User: What is the starting design, and how does it sit on its target?

Advisor: It is a 94-residue helical minibinder against a rhodanese-like domain-containing protein from Alphaproteobacteria. Every structure and binding outcome here is computed, not measured.

User: Here is the target: MAKGYKHLLAEAEAVIKSVTSDEMAVQFQNDSVVMVDIRDPRELEREGMIPDAFHAPRGMLEFWIDPESPYHKPRFSEAKTYVFYCASGWRSLLAAKVAQEMGLDARSLLGGFNEWKKAGNPVAERAVRGG

And the starting binder: SKRIIERLIRRIARLLARLVKKLGGNTQAVQLAAAIARLLARRGNIRALELARQAVAYMVKKYGNPSNRREAKRIQREIFRVLRELARELKKQQ

A model of the two together, with the target as the first chain:
Amino acid sequence: MAKGYKHLLAEAEAVIKSVTSDEMAVQFQNDSVVMVDIRDPRELEREGMIPDAFHAPRGMLEFWIDPESPYHKPRFSEAKTYVFYCASGWRSLLAAKVAQEMGLDARSLLGGFNEWKKAGNPVAERAVRGG
Amino acid sequence: SKRIIERLIRRIARLLARLVKKLGGNTQAVQLAAAIARLLARRGNIRALELARQAVAYMVKKYGNPSNRREAKRIQREIFRVLRELARELKKQQ
């Protein structure tokens, strides 16, 4: 039987440390942490993002992480804790598993940006390039 | 003992309010203080206390300046004392 999304999420949950919005609300600005927003750019434009989060769309993620990739982003070489988030926490849990297999200290934000906002945490507009 | 834990959390919330006022009351400091209070109220375990301690230290470092640093550090020390007392109370219930 082919694996469904529930099995994939269960496998990721077994090996990825998830963190709550309450925990990350007091940590997200620390120099040792990088909040990674993997959502589509239009989600950021419509709803904003966690202040100072690094936007790394899910579709390019592995190629941005890998130092041997021509698309590598130095942000991923900073030896920090990378907390991945999406809208609800499902995409980011799967992404964190891949990132951990690629050598990052990766976490996933439980409940995603939706829970972050619902908890009353800060939201920023998407940064304008060049500003 | 639950009453003691709740009293200690409320005392930390009051000290956080004093700290934010001393630090100038900017929006980010207010948001962080509120996040610390919520964390302790909703997740009041040993891990949350350690995160709260780190967050208070960060707040003083990030938002402090020469004119408020001495008093801000004094309030920080008082918060840390209450956090240690809260940790002792939580361990009694383990």

Which residues meet?

Advisor: Binder helices 2 and 3 lie against a short target helix. The binder's L32, I36, L39 and A55 surround target V26, while A35 meets target A25 and L51 meets target E23 and Q27. Binder R42 and R43 form salt bridges with target D22, and R38 hydrogen-bonds to target A119 and N121. This design is our first baseline.

User: What is the net effect on binding of the swaps R38K/R43Q/L51I?

Advisor: A predicted net gain. On helix 2, K38 keeps the backbone bond to target A119 but loses N121, and Q43 trades its salt bridge for hydrogen bonds to target T20 and E23. On helix 3, I51 adds nonpolar contact with target V26. No swap can be credited alone, and this mutant becomes the baseline.

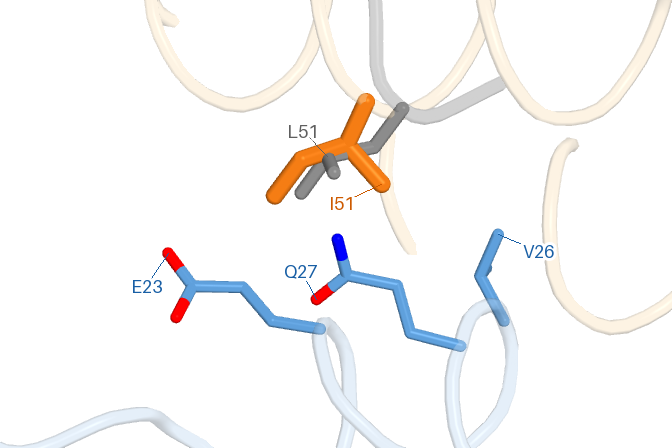
L51I beside target E23, V26 and Q27, with the old side chain gray, the new orange and target residues blue. These views use one predicted model apiece and draw its polar contacts as dashes; the description keeps to bonds found in a majority of the models.

User: What verdict would you give Q43H/I51Y/A55V?

Advisor: Very unfavourable in the prediction, with no reliable placement on the target. Q43's hydrogen bonding is at stake, and the larger Y51 and V55 may crowd target V26.

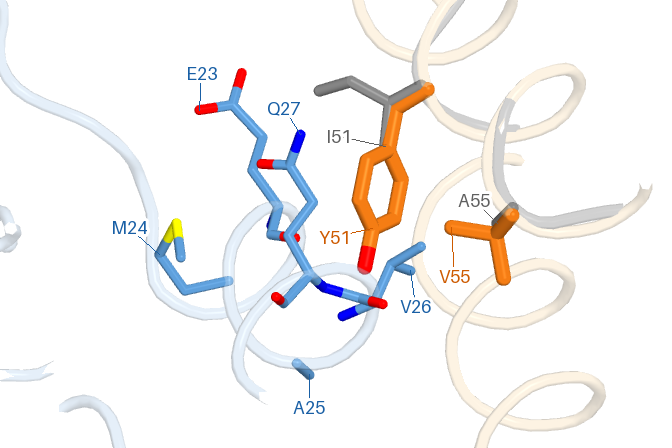
I51Y and A55V laid onto the baseline pose, near target E23, V26 and Q27.

User: Does Q28R/Q43H/R47E do anything to binding?

Advisor: Yes, it is predicted to weaken it. R28, on helix 2, gains a salt bridge to target D52, but H43 leaves target T20 and E23 for D22. On helix 3, R47 pairs with target E23 in the baseline. E47 pairs with target K17 instead and sits close to E23, probably repelling it.

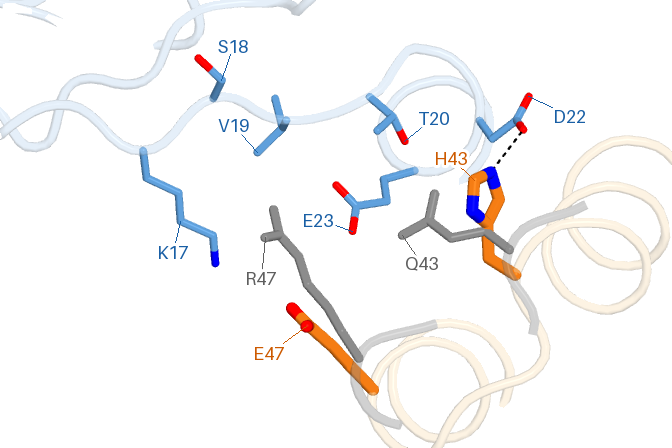
R47E and Q43H with target K17, T20, D22 and E23.

User: Would Q28N/Q31L/K38V be a step backward?

Advisor: Yes, a large predicted one, leaving the binding mode uncertain. Binder Q28 and Q31 only graze the target, so a plausible cause is that valine cannot make K38's hydrogen bond to target A119.

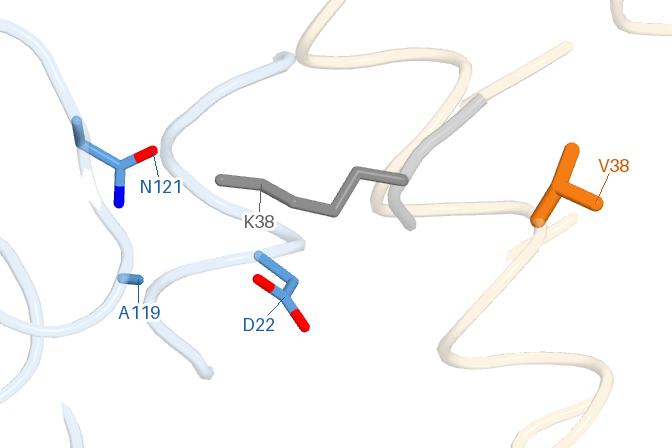
K38V laid onto the baseline pose, near target D22, A119 and N121.

User: What is the net effect of L39I/R42Y/R47K?

Advisor: A heavy predicted loss, with no trustworthy complex. Binder L39 spans target D22, E23 and V26, and isoleucine branches differently. Tyrosine also lacks the charge for R42's salt bridge to D22. Either could matter, as could shortening R47.

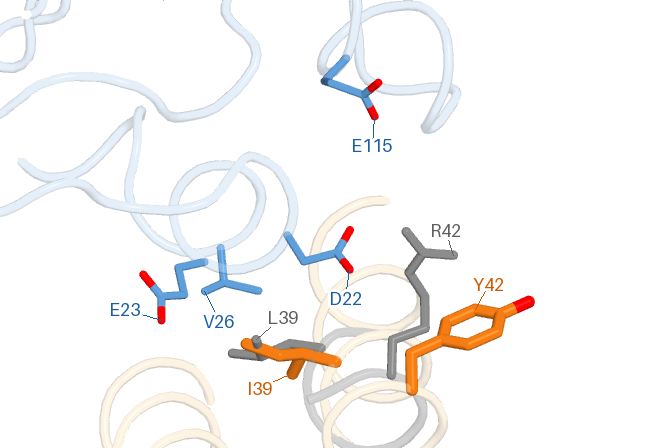
L39I and R42Y near target D22, E23 and V26.

User: Your verdict on L39K/R47Q/I51Y?

Advisor: Strongly unfavourable, as modelled, and the binder finds no convincing position. The swaps put charge and bulk beside the nonpolar target V26 and remove the charge facing target E23.

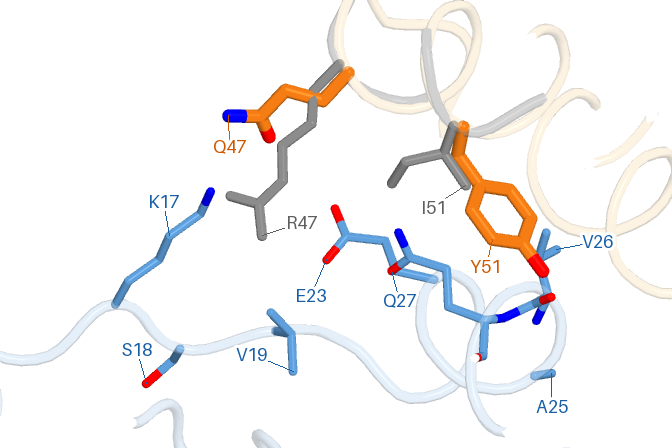
I51Y and R47Q overlaid on the baseline pose, near target E23, V26 and Q27.

User: Does L32V/R47F/I51W change binding at all?

Advisor: Yes, predicted binding drops sharply, and the docking is unreliable. Valine may fall short of target V26, phenylalanine cannot pair with target E23, and tryptophan may overfill I51's place.

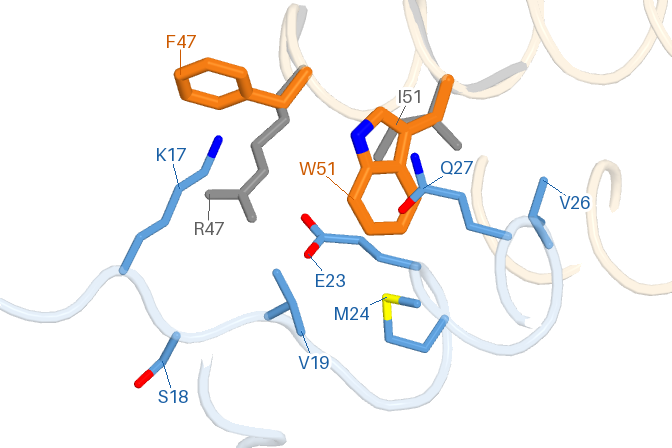
I51W and R47F overlaid on the baseline pose, near target E23, V26 and Q27.

User: Is L39R/R42H/Q43Y a step backward?

Advisor: Yes, predicted binding worsens greatly, with no dependable arrangement. The central leucine becomes charged, while rings replace the flexible side chains bonding to target T20, D22 and E23. Their separate effects are unknown.

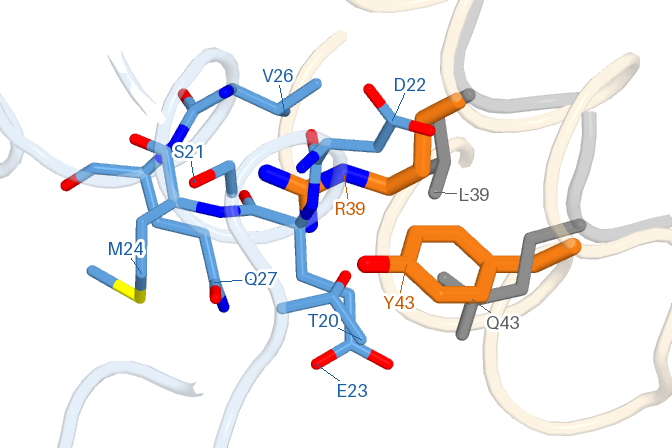
L39R and Q43Y placed on the baseline pose, near target T20, D22, E23 and V26.

User: What does I5R/Q43H/F80N do on balance?

Advisor: It gives a predicted net loss. H43 again bonds to target D22 in place of T20 and E23, which suggests glutamine fits better. Binder positions 5 and 80, on helices 1 and 4, stay off the interface, though they could affect the fold.

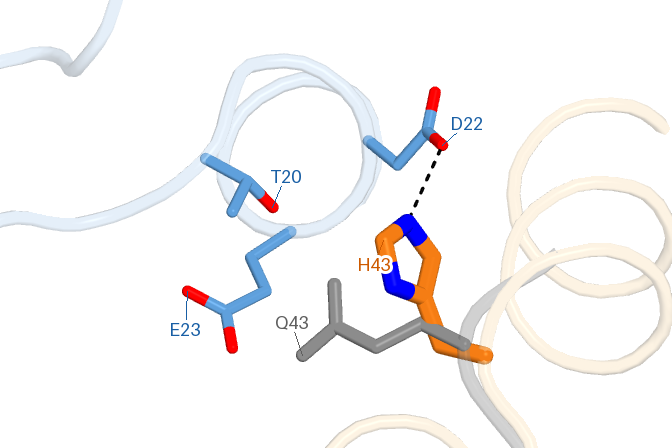
Q43H with target T20, D22 and E23.

User: How would you judge Q31I/A35L/K38R?

Advisor: Neutral; predicted binding is about flat. R38 regains target N121 and adds a salt bridge to D22, but L35 loses target V26 and I31 loses a faint contact with target P122. These may cancel, and the baseline stays.

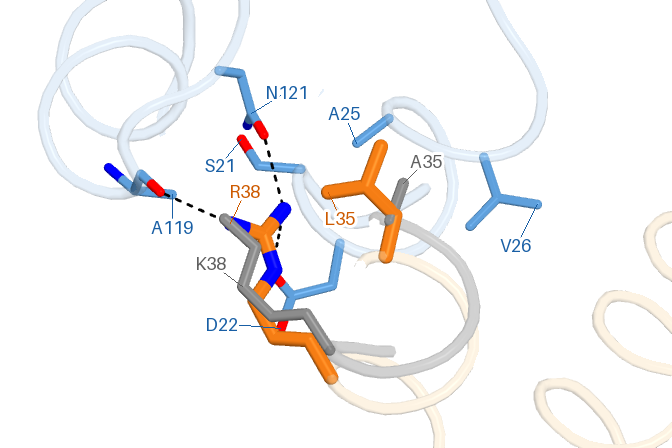
K38R and A35L with target D22, A25, V26, A119 and N121.

User: Does L32P/Q43K/I51M affect binding?

Advisor: Yes, it weakens it greatly in the prediction. P32 and M51 both lose target V26, and K43 only brushes target T20. Proline may also distort helix 2. New contacts from binder Q31 and Y58 apparently cannot compensate.

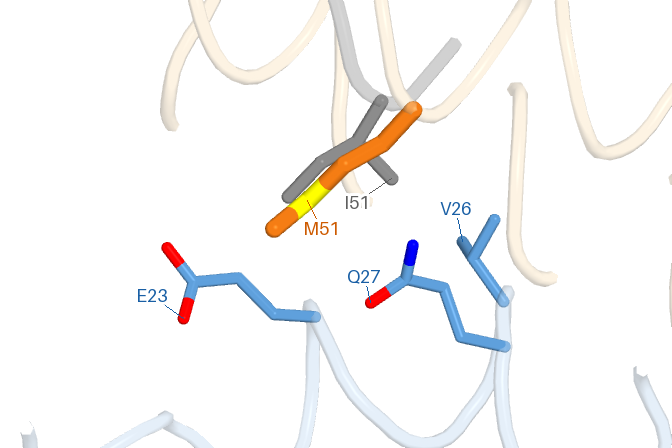
I51M beside target E23, V26 and Q27.

User: Would L39I/R42E/R47K set the binder back?

Advisor: Yes, a long way by prediction, with no credible placement. E42 would face the like-charged target D22. However, L39I/R47K also fares badly alongside Y42, so charge reversal cannot be singled out.

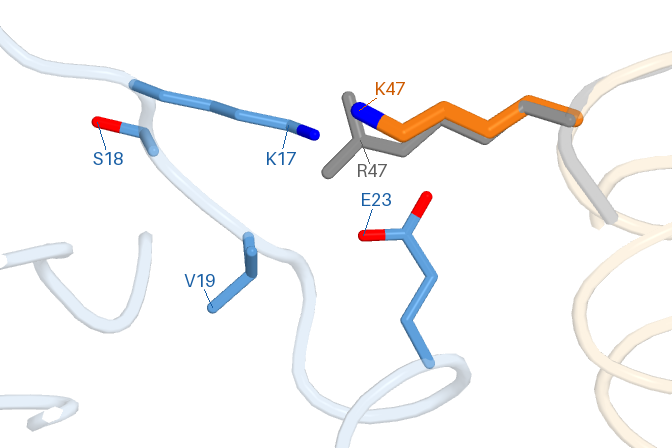
R47K placed on the baseline pose, near target S18 and E23.

User: What is the net effect of Q43M/I51V/Y58N?

Advisor: A large computed loss. M43 still touches target E23 but gives up the hydrogen bonds, and the shorter V51 no longer reaches E23. On helix 3, N58 swaps a glancing contact with target Q29 for one with N30.

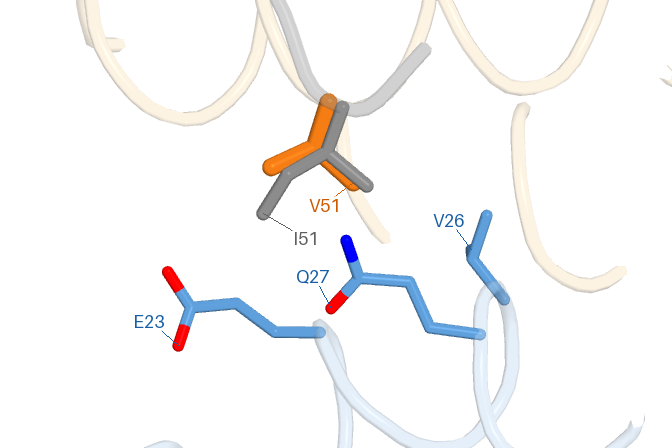
I51V beside target E23, V26 and Q27.

User: What verdict does Q54E/A55G/K61R get?

Advisor: Favourable; predicted binding goes up. All lie on helix 3. E54 now grazes target Q27, G55 skims target V26 as alanine does, and position 61 stays clear of the target. These faint contacts do not explain the gain. This mutant becomes the baseline.

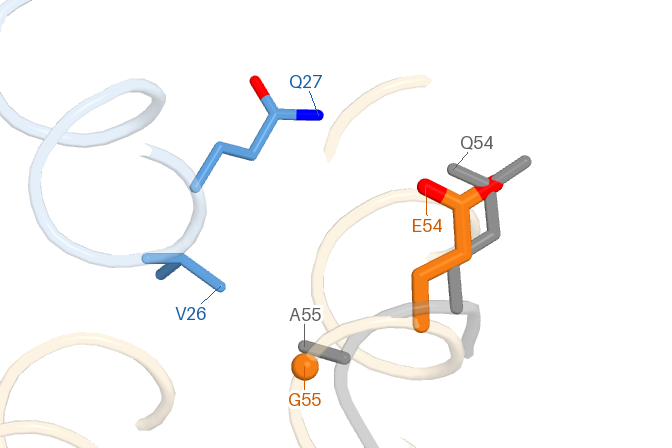
A55G and Q54E near target V26 and Q27.

User: Does A37V/G64A/F80N do anything to binding?

Advisor: Not really, it is predicted to be neutral. These positions, in helix 2, a loop and helix 4, have no lasting target contact before or after. The baseline stays.

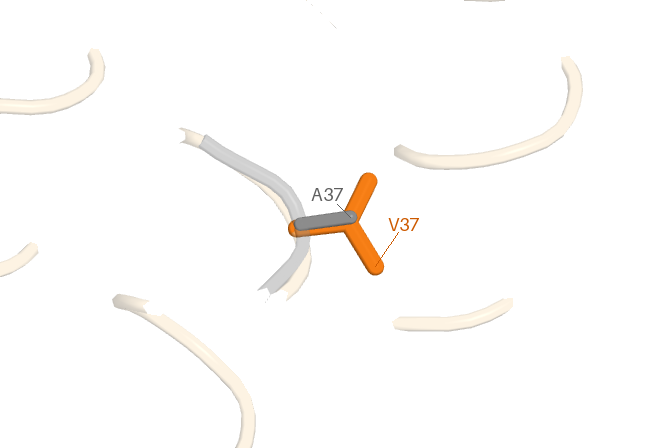
A37V, with no target residue close enough to draw.

User: Would K2R/I5R/I46L be a step backward?

Advisor: No, the prediction is more like standing still, so the baseline holds. These helix 1 and helix 3 positions remain off the interface. Since I5R and F80N each appear in a neutral mutant, Q43H looks the likelier cause of the loss with I5R/Q43H/F80N.

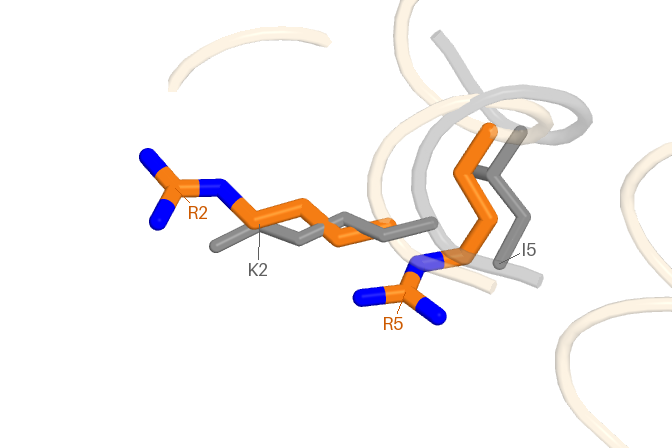
K2R and I5R, with no target residue near enough to show.

User: What is the net result of L32A/R47H/I51F?

Advisor: A net loss in predicted binding. A32 and F51 both let go of target V26, and H47 keeps only a light touch on target E23, without the salt bridge.

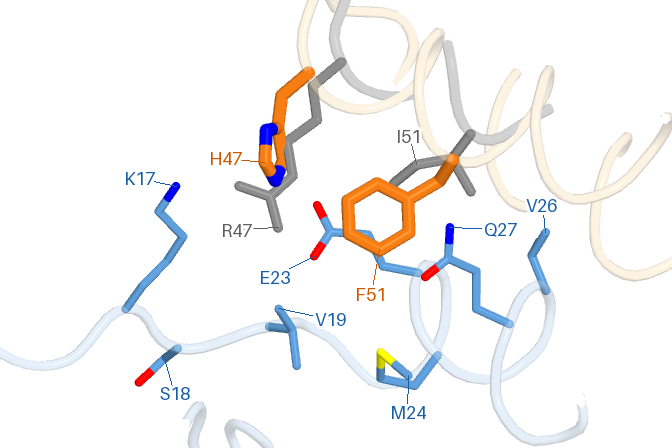
I51F and R47H near target E23, V26 and Q27.

User: What is your verdict on L32F/A35V/R47H?

Advisor: Very unfavourable; modelled binding falls steeply. H47 again loses the salt bridge to target E23. F32 and V35 still touch target V26, but binder L39 no longer does, and Y58 loses a backbone bond to target Q29. The added bulk may push the helices apart.

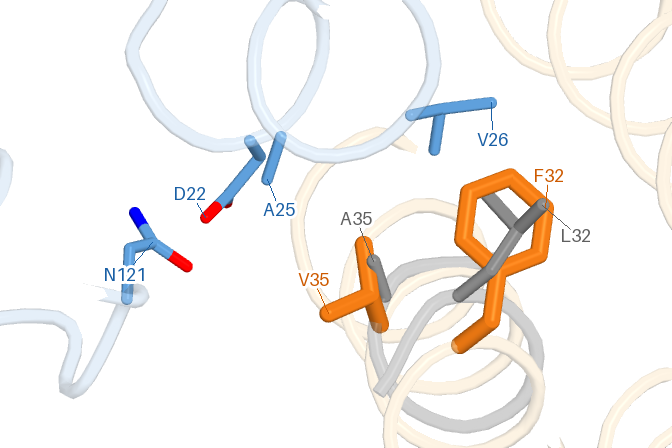
A35V and L32F near target A25 and V26.

User: Does K38H/L39K/R47Y make any difference?

Advisor: Yes, it is predicted to weaken binding severely, leaving no believable complex. Histidine may not reach target A119, lysine brings charge beside target V26, and tyrosine cannot form a salt bridge with target E23.

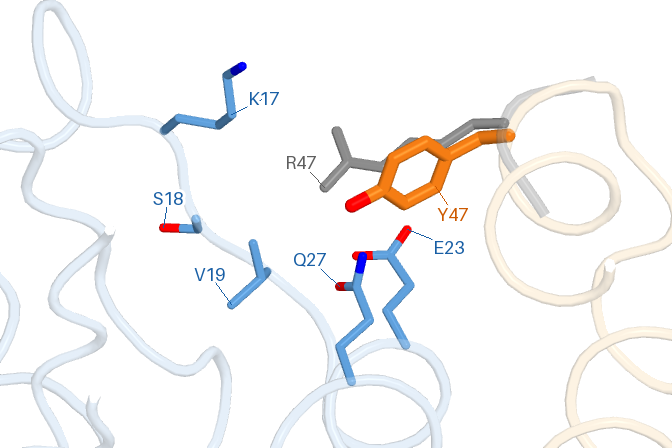
R47Y laid onto the baseline pose, near target S18 and E23.

User: Which design comes out best overall?

Advisor: The one carrying R38K/R43Q/L51I and Q54E/A55G/K61R. It is predicted to bind better than the start, with a confidently modelled interface.

Its sequence is: SKRIIERLIRRIARLLARLVKKLGGNTQAVQLAAAIAKLLARQGNIRALEIAREGVAYMVRKYGNPSNRREAKRIQREIFRVLRELARELKKQQ

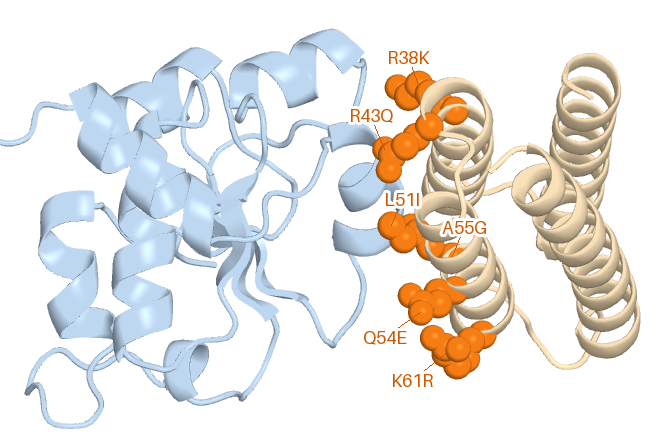
The final complex, with the target pale blue, the binder pale orange and side chains that differ from the start as orange spheres.

User: So what does this target want from a binder?

Advisor: The predictions favor a snug nonpolar patch around target V26, made from binder L32, I36, L39 and I51, with small residues at 35 and 55, although leucine at 35 is tolerated in one combination. Beside it, they favor R42 and R47 facing the acidic target D22 and E23, and Q43 hydrogen-bonding to target T20 and E23. Lysine or arginine at 38 reaches the backbone of target A119, and Y58 reaches that of target Q29.

They disfavor aromatics at 47 or 51, replacing L39, proline at 32, histidine at 43, and giving up either salt-bridging arginine. Because the swaps come in groups, these preferences are inferred from combinations.